The target was ribosome-binding factor A from the Patescibacteria group, a member of a protein family that helps the small ribosomal subunit mature. Its site comprised exposed β-strands, the adjoining loops and several flanking helices.

Target sequence: MKGDRLIKLNKELQKAFGAFVERESNKESLITVTRCDISPDLKNVIVFISVFPEDKEDSVIKFLERRKWDAREYIKSRITTRVIPFVDFQIDYGDKNRRHIDSLLKKENL

The starting design was a helical minibinder of 84 residues: SRAEREIEQILRHIALYAENGGPGEEHRLRLLRFLLEVARKYPRDFTPEQKEIVLEFLRSVAGQPYSEEEIRLMVEIARIIEAN

Predicted complex (target, then binder):
């Protein structure tokens, strides 16, 4: 699959998983899907999330891990691919360090 | 500090909402509730830049359809942010 199509599909998956996660959320935490990373063969997707407050991260990940089959079923009607990926949820630790990575990239370009 | 960390975290969720539009009105309501909680807990710890980020978020929500509960939350958040 071309890179532009993978980028577009990741954005579609982000929207679909965002809706799934919001429907399953409770009052104790705020959960945001930050990005998705689908494999080139479309068989696997990693769904990255940010959780507030931070002390709820472990409970949320454990909850979503128990629901990954439901998440996969949920997206079947919401994406246009023939292959429906298997789902894994992870905390987006890269979001916390993005500024440092961007700074390093800018130094290389300057 | 704990105040800096929690303020930075909730503002990150505001930025994520602005980039992606969020998954719907329930997510925005939940974001507003947590933002109010942080504003009440740390009313004097927002920098001027952070205050402007909050106010811009509230203006963005006010430019869209919003519930009666959402406007109540937004008014209280604005009161705290502008008073301190």
């Amino acid at each position: 699959m071309k890179g532009d199509r993978l980028i577009k599909l990741n954005k579609e998956l982000q929207k679909a998983f965002g809706a799934f996660v919001e429907r399953e959320s409770n009052k104790e935490s705020l959960i945001t899907v930050t990005r998705c990373d689908i494999s080139p063969d479309l068989k696997n997707v990693i769904v990255f999330i940010s959780v507030f407050p931070e002390d709820k991260e472990d409970s949320v990940i454990k909850f979503l891990e128990r629901r990954k089959w439901d998440a996969r079923e949920y997206i079947k009607s919401r994406i246009t691919t023939r292959v429906i990926p298997f789902v894994d949820f992870q905390i987006d630790y890269g979001d916390k360090n993005r500024r440092h990575i961007d700074s390093l990239l800018k130094k290389e370009n300057l | 500090s704990r105040a800096e960390r929690e303020i930075e975290q909730i503002l990150r969720h505001i930025a994520l909402y602005a980039e992606n539009g969020g998954p719907g009105e329930e997510h925005r309501l939940r974001l507003l509730r947590f933002l109010l909680e942080v504003a009440r807990k740390y009313p004097r710890d927002f920098t001027p830049e952070q205050k402007e980020i909050v106010l811009e978020f509230l203006r963005s929500v006010a430019g869209q359809p919003y519930s009666e509960e959402e406007i109540r939350l937004m008014v209280e958040i604005a009161r705290i942010i502008e008073a301190n």

The binder's first two helices lay against target Leu30, Thr32, Ser50 and Phe52, with the target's acidic Glu22, Glu54 and Asp95 around them. All structures here were computed, and every effect on binding was a judgment from a model's assessment of the interface, not a measurement. Each variant was made from, and compared with, the best design so far, called the reference.

## Variant 1: Glu56Leu

Glu56Leu left predicted affinity about the same and was not kept. In helix 3, the glutamate had no steady partner, whereas leucine reached target Leu110. Elsewhere, binder Arg12 lost its salt bridge to target Asp95, possibly offsetting the new hydrophobic contact.

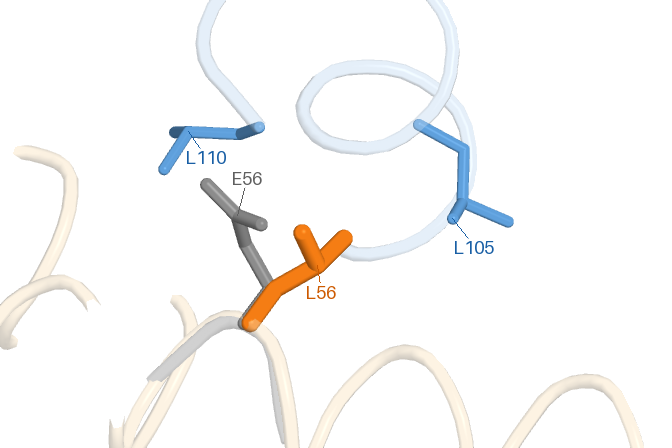
Glu56Leu, with the old binder laid onto the new pose: old side chain gray, new one orange, and target Leu105 and Leu110 blue. Dashes in these pictures mark polar contacts in a single prediction; only those that persist from model to model count as bonds in the text.

## Variant 2: Gln9Arg/Arg12Tyr

Gln9Arg/Arg12Tyr was favored by the calculation and became the reference. In helix 1, Gln9 had touched target Phe52 and hydrogen-bonded to Glu54. The longer, positive arginine kept both neighbors, formed salt bridges with target Glu54 and Glu57, and hydrogen-bonded to the Val51 backbone. Tyr12 traded the salt bridge to target Asp95 for packing against Ser50 and a hydrogen bond to Asp92. Neither mutation was tested alone, so the gain belonged to the pair.

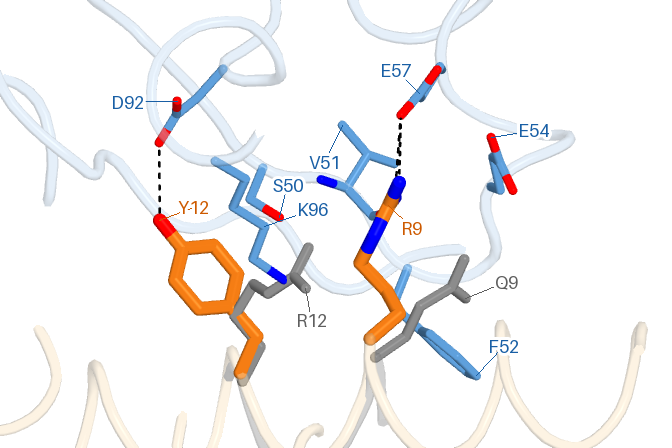
Gln9Arg/Arg12Tyr among target Ser50, Val51, Phe52, Glu54, Glu57 and Asp92.

## Variant 3: His13Trp/Phe34Tyr

His13Trp/Phe34Tyr ranked far worse and was discarded. Binder His13 had hydrogen-bonded to target Thr32 and Ser50, while Phe34 in helix 2 had rested against target Ser29, Leu30, Phe52 and Pro53. The model could not place the variant reliably. Both replacements were larger, suggesting crowding, but their effects could not be separated.

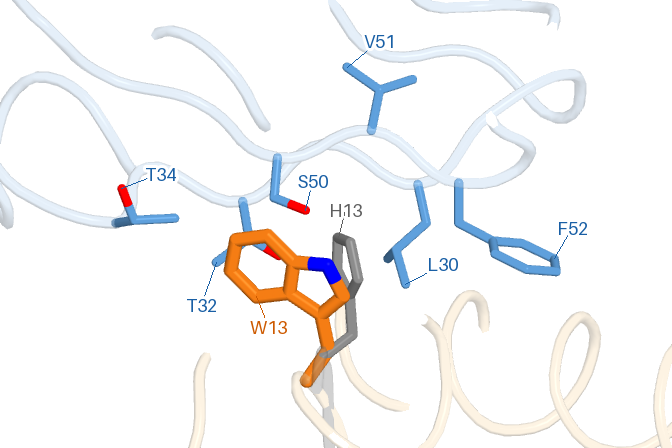
His13Trp laid onto the earlier pose, near target Leu30, Thr32 and Ser50.

## Variant 4: Val38Arg

Val38Arg made little difference to the ranking, and the reference stood. Both side chains reached target Phe52 from helix 2, so arginine's aliphatic stem may have substituted for valine. Its charge found no partner.

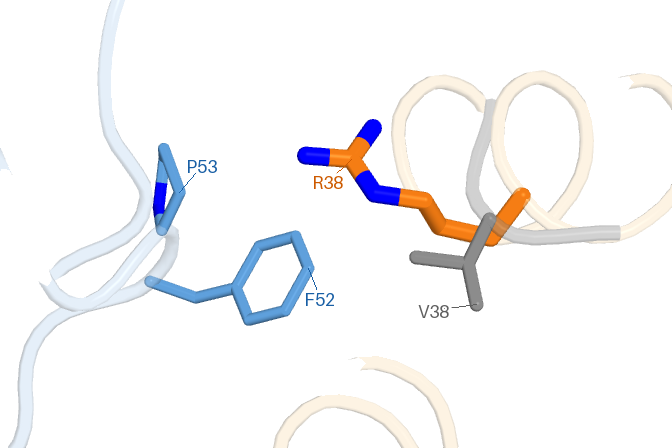
Val38Arg beside target Phe52 and Pro53.

## Variant 5: Arg5His

Arg5His was neither favored nor disfavored by the calculation and was set aside. This helix 1 position exchanged a salt bridge with target Glu54 for a hydrogen bond to the same residue, suggesting that a full positive charge was dispensable here.

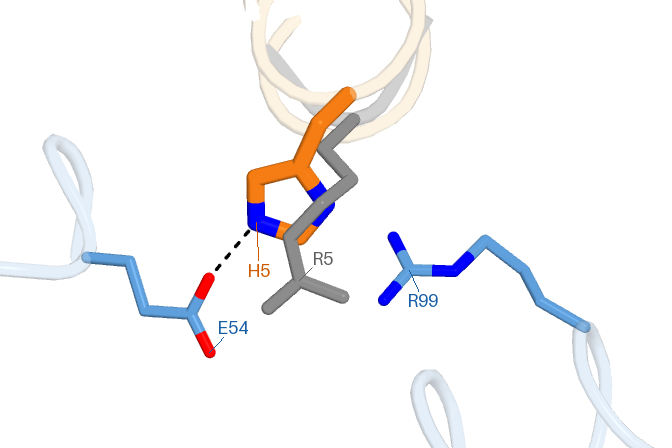
Arg5His with target Glu54 and Arg99.

## Variant 6: His13Tyr

His13Tyr was far less likely to bind, by the model, and was dropped. Histidine had nestled against target Leu30, Ser50 and Val51 while linking Thr32 and Ser50 through hydrogen bonds. Tyrosine gave no dependable bound structure. A compact ring with two nitrogens probably fitted between these hydroxyl groups as neither tyrosine nor tryptophan could.

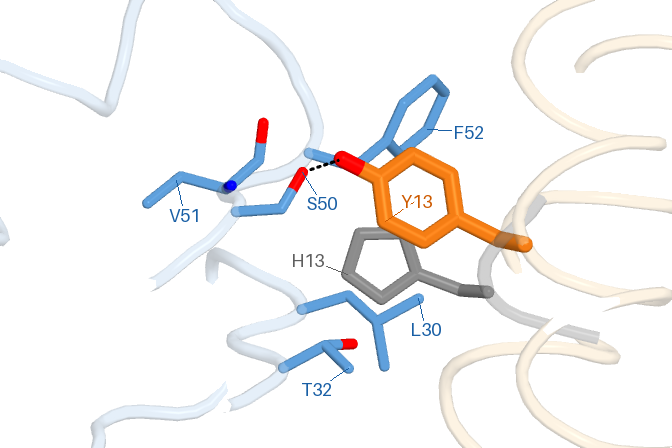
His13Tyr laid onto the earlier pose, near target Thr32, Ser50 and Val51.

## Variant 7: Phe34Met

With Phe34Met, predicted affinity was lower, so phenylalanine stayed. Methionine retained target Ser29 and Phe52 but lost Leu30 and Pro53. Although hydrophobic, its narrow, flexible chain apparently covered this patch less well than a flat ring.

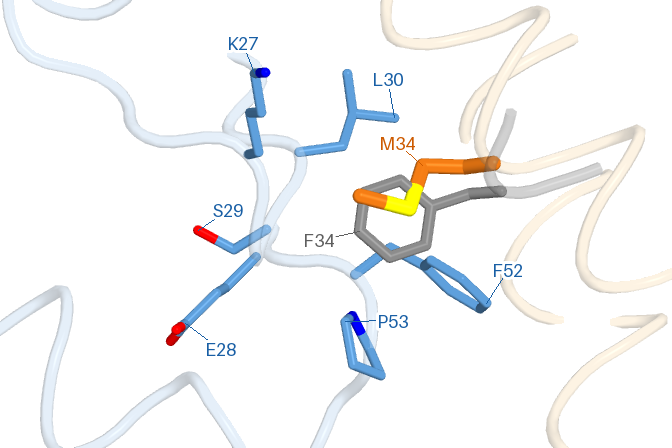
Phe34Met facing target Ser29, Leu30, Phe52 and Pro53.

## Variant 8: Leu31Gln

Leu31Gln was strongly disfavored by the calculation and was not kept. Both residues touched target Leu30 from helix 2, but glutamine brought a polar amide to a hydrocarbon surface, where shedding water was probably costly. Nearby, binder His27 lost its backbone hydrogen bond to target Glu22.

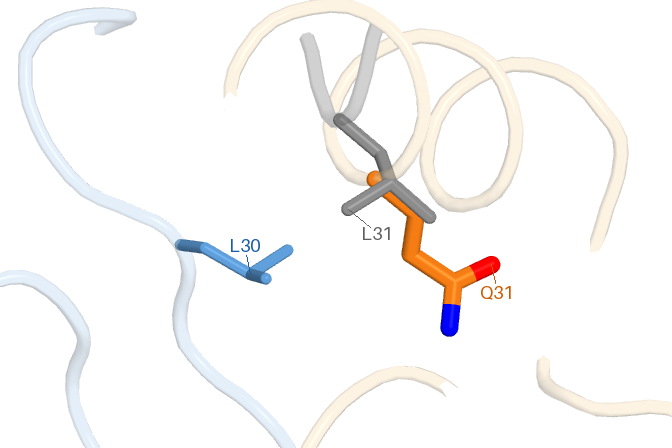
Leu31Gln next to target Leu30.

## Variant 9: Ile10Trp

Ile10Trp ranked far worse, leaving the reference in place. Isoleucine had met target Phe52 from helix 1, whereas the variant could not be positioned with confidence. The bulky indole may simply have lacked room.

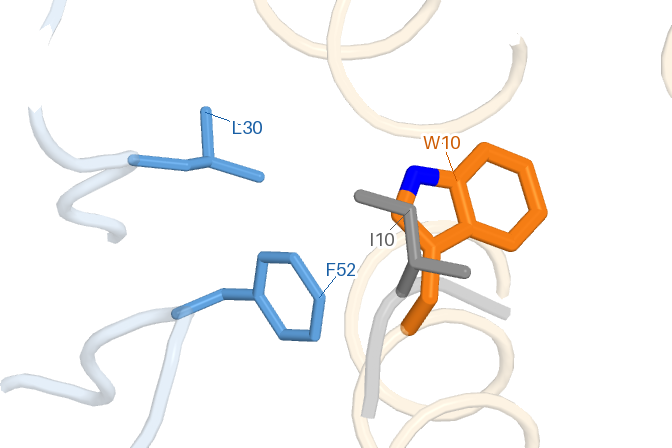
Ile10Trp near target Leu30 and Phe52.

## Variant 10: Glu6Tyr/Leu16Arg

Glu6Tyr/Leu16Arg left predicted affinity essentially unchanged and was not adopted. In helix 1, Tyr6 settled against target Phe52, which glutamate had only grazed. Arg16 kept leucine's contact with target Thr34 but lost Thr32. The mutations could have canceled each other, or both could have been neutral.

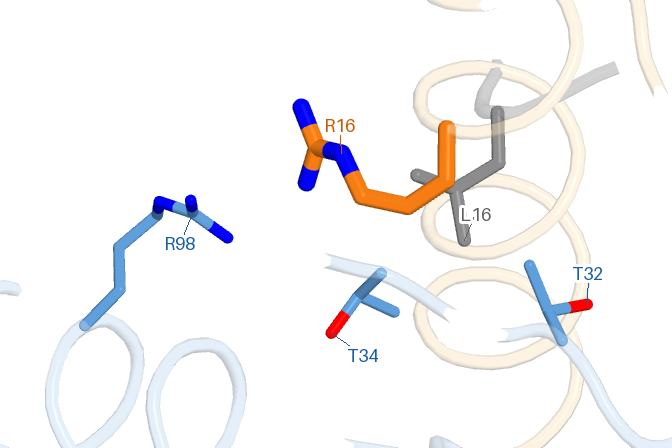
Leu16Arg with target Thr32, Thr34 and Arg98.

## Variant 11: Arg5Tyr/Phe34Tyr

By the model, Arg5Tyr/Phe34Tyr was much less likely to bind, and it was discarded. Tyr5 replaced the salt bridge to target Glu54 with packing and a hydrogen bond. Tyr34 hydrogen-bonded to the backbone of target Glu28 but lost Leu30, and binder Arg9 lost its salt bridges to target Glu54 and Glu57. These losses may have outweighed the new bonds, though neither mutation could be blamed alone.

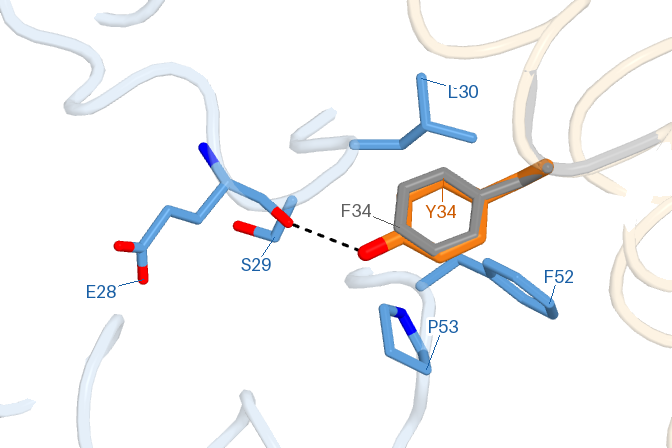
Phe34Tyr near target Glu28, Leu30 and Phe52, with the old binder laid onto the new pose.

## Variant 12: Phe34Ile

Phe34Ile gave much lower predicted affinity and was dropped. Isoleucine held target Leu30 and Phe52 but missed Ser29 and Pro53. As with methionine, hydrophobicity seemed insufficient without the ring's breadth.

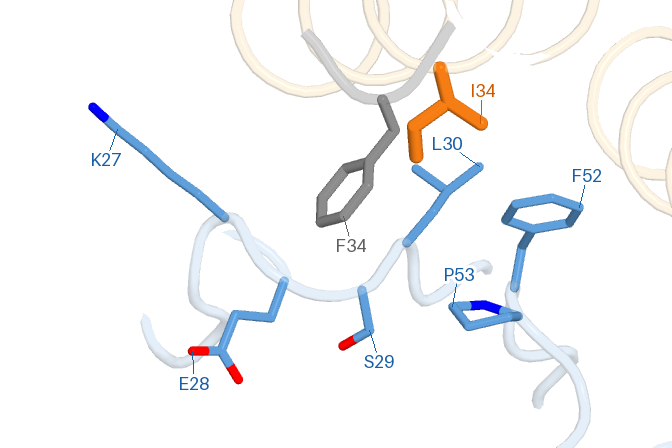
Phe34Ile opposite target Ser29, Leu30, Phe52 and Pro53.

## Variant 13: Phe34Asn

Phe34Asn ranked far below the reference and was not kept. Of the ring's partners, only target Phe52 remained, and binder His27 also lost its hydrogen bond to target Thr32. A short, polar amide probably matched neither the size nor the chemistry of the patch.

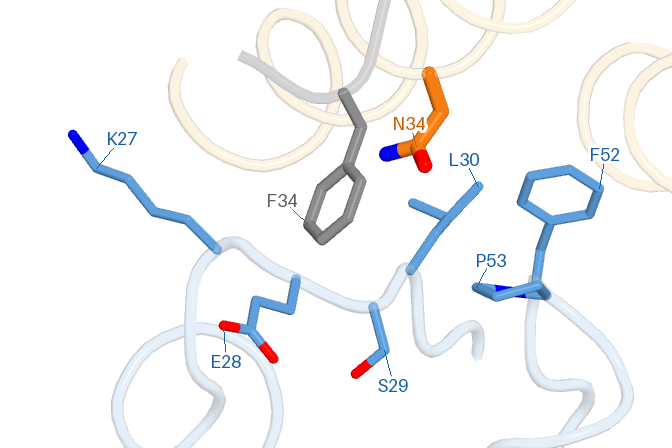
Phe34Asn with target Ser29, Leu30, Phe52 and Pro53.

## Variant 14: Arg30Leu

Arg30Leu was about as likely to bind as the reference, by the model, and was set aside. Helix 2 gave up a salt bridge to target Glu22, and the new leucine leaned on target Lys27 and Leu30 instead. Nonpolar packing apparently compensated for the charge pair.

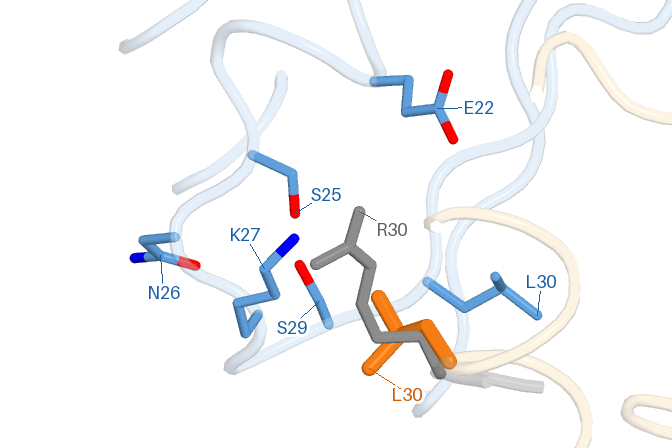
Binder Arg30Leu among target Glu22, Lys27 and Leu30.

## Variant 15: Ala18Met

Ala18Met raised predicted affinity and was carried into the new reference. Neither residue at this helix 1 position made steady contact with the target in this comparison, so the contacts did not explain the gain.

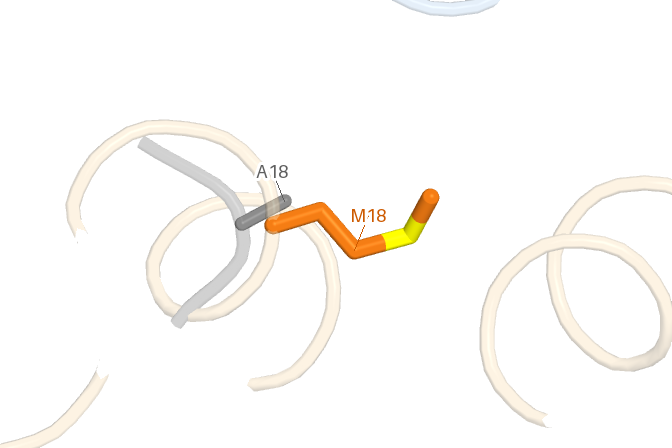
Ala18Met, with the old binder laid onto the new pose and no target residue close enough to draw.

## Variant 16: Phe34Leu/Arg59Gln

The calculation strongly disfavored Phe34Leu/Arg59Gln, and neither mutation was kept. Leu34 retained target Ser29, Leu30 and Phe52 but lost Pro53. Position 59 in helix 3 had no lasting target contact before or after. Loss of the ring was a plausible cause, given earlier variants, but an effect of Arg59Gln could not be excluded.

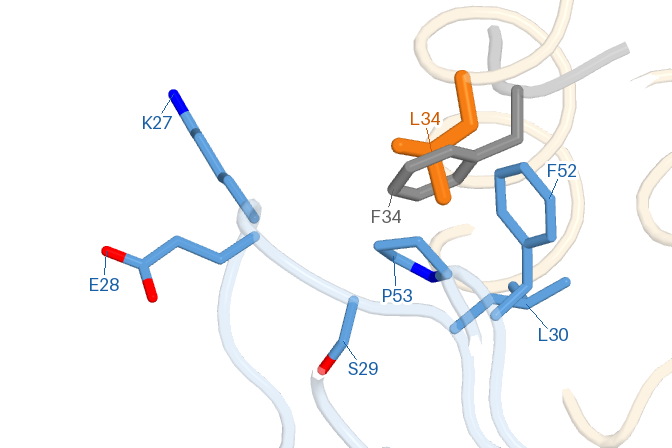
Phe34Leu beside target Ser29, Leu30, Phe52 and Pro53.

## Variant 17: Glu8Asp

Glu8Asp ranked better and became the reference. From helix 1, glutamate had formed a salt bridge with target Arg98, whereas the shorter aspartate only brushed target Asp95, Arg98 and Ile101. These lighter contacts offered no clear reason for the improvement.

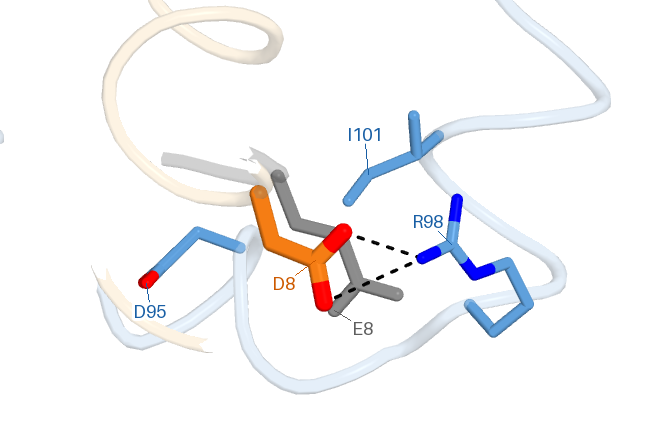
Glu8Asp near target Asp95, Arg98 and Ile101.

## Variant 18: Leu16Ile

Predicted affinity was higher with Leu16Ile, which was carried forward. Both isomers lay against target Thr32 and Thr34, but binder Tyr12, a helical turn away, now touched Thr34 as well and hydrogen-bonded to target His100. Branching closer to the backbone may have let this neighbor settle more favorably.

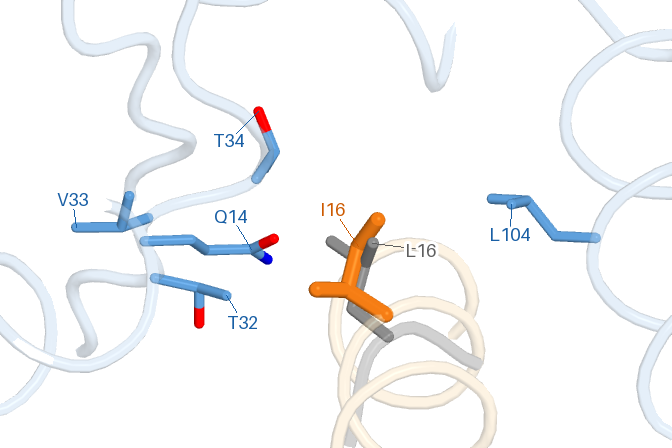
Leu16Ile with target Thr32, Thr34 and Leu104.

## Variant 19: Glu56Met

Glu56Met ranked about level with the reference and was not adopted. Binder Glu56 by now touched target Leu110, and methionine met Glu108 instead, while binder Tyr12 lost its hydrogen bond to target His100. As with leucine, a hydrophobic residue here brought no predicted benefit.

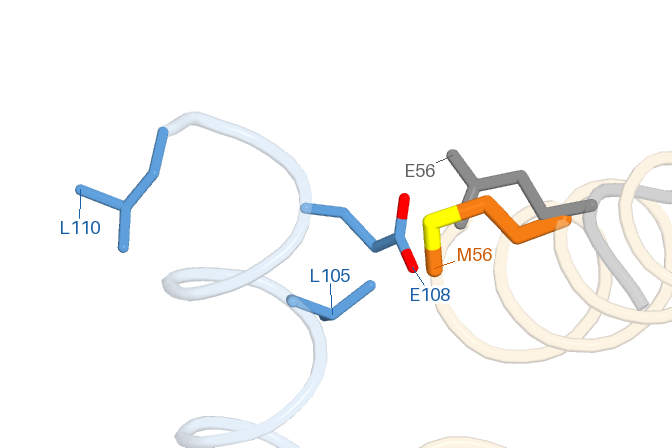
Glu56Met near target Leu105, Glu108 and Leu110.

## The resulting design

The best design was variant 18, carrying Glu8Asp/Gln9Arg/Arg12Tyr/Leu16Ile/Ala18Met. It ranked far better than the start, and its interface was predicted with confidence. In this final model, binder Asp8 formed a salt bridge with target Arg98 and binder Met18 touched target Glu108, although neither interaction had been steady when those mutations were introduced.

Final sequence: SRAEREIDRILYHIAIYMENGGPGEEHRLRLLRFLLEVARKYPRDFTPEQKEIVLEFLRSVAGQPYSEEEIRLMVEIARIIEAN

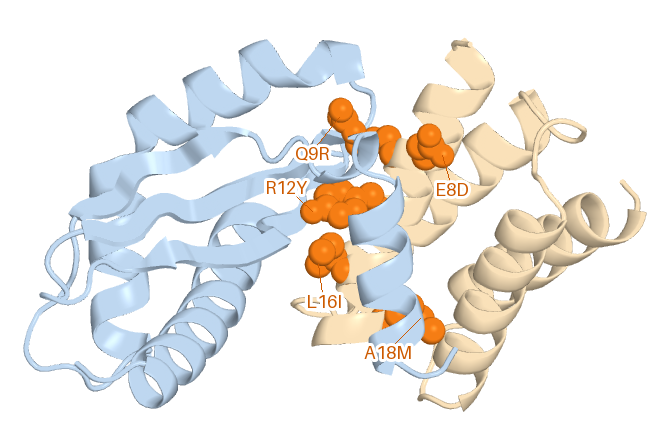
The final complex, with the target pale blue, the binder pale orange and side chains that differ from the start as orange spheres.

## What the target wanted

The predictions favored a closely fitted hydrophobic surface over target Leu30 and Phe52, supplied by binder Ile10, Leu31 and the aromatic ring of Phe34. Beside it, they favored the compact His13, hydrogen-bonded to target Thr32 and Ser50, and β-branched Ile16 against target Thr32 and Thr34. Binder Arg9 and Tyr12 were favored as a pair, the first offering positive charge to an acidic rim and the second combining ring packing with hydrogen bonds. Asp8 and Met18 were also preferred, for less certain reasons.

Binder positions 5, 6, 30, 38 and 56 each accepted a replacement without predicted gain. The changes to avoid, by the model, were larger rings at 10 or 13, a polar residue at 31, and replacement of Phe34, since every variant lacking it ranked worse.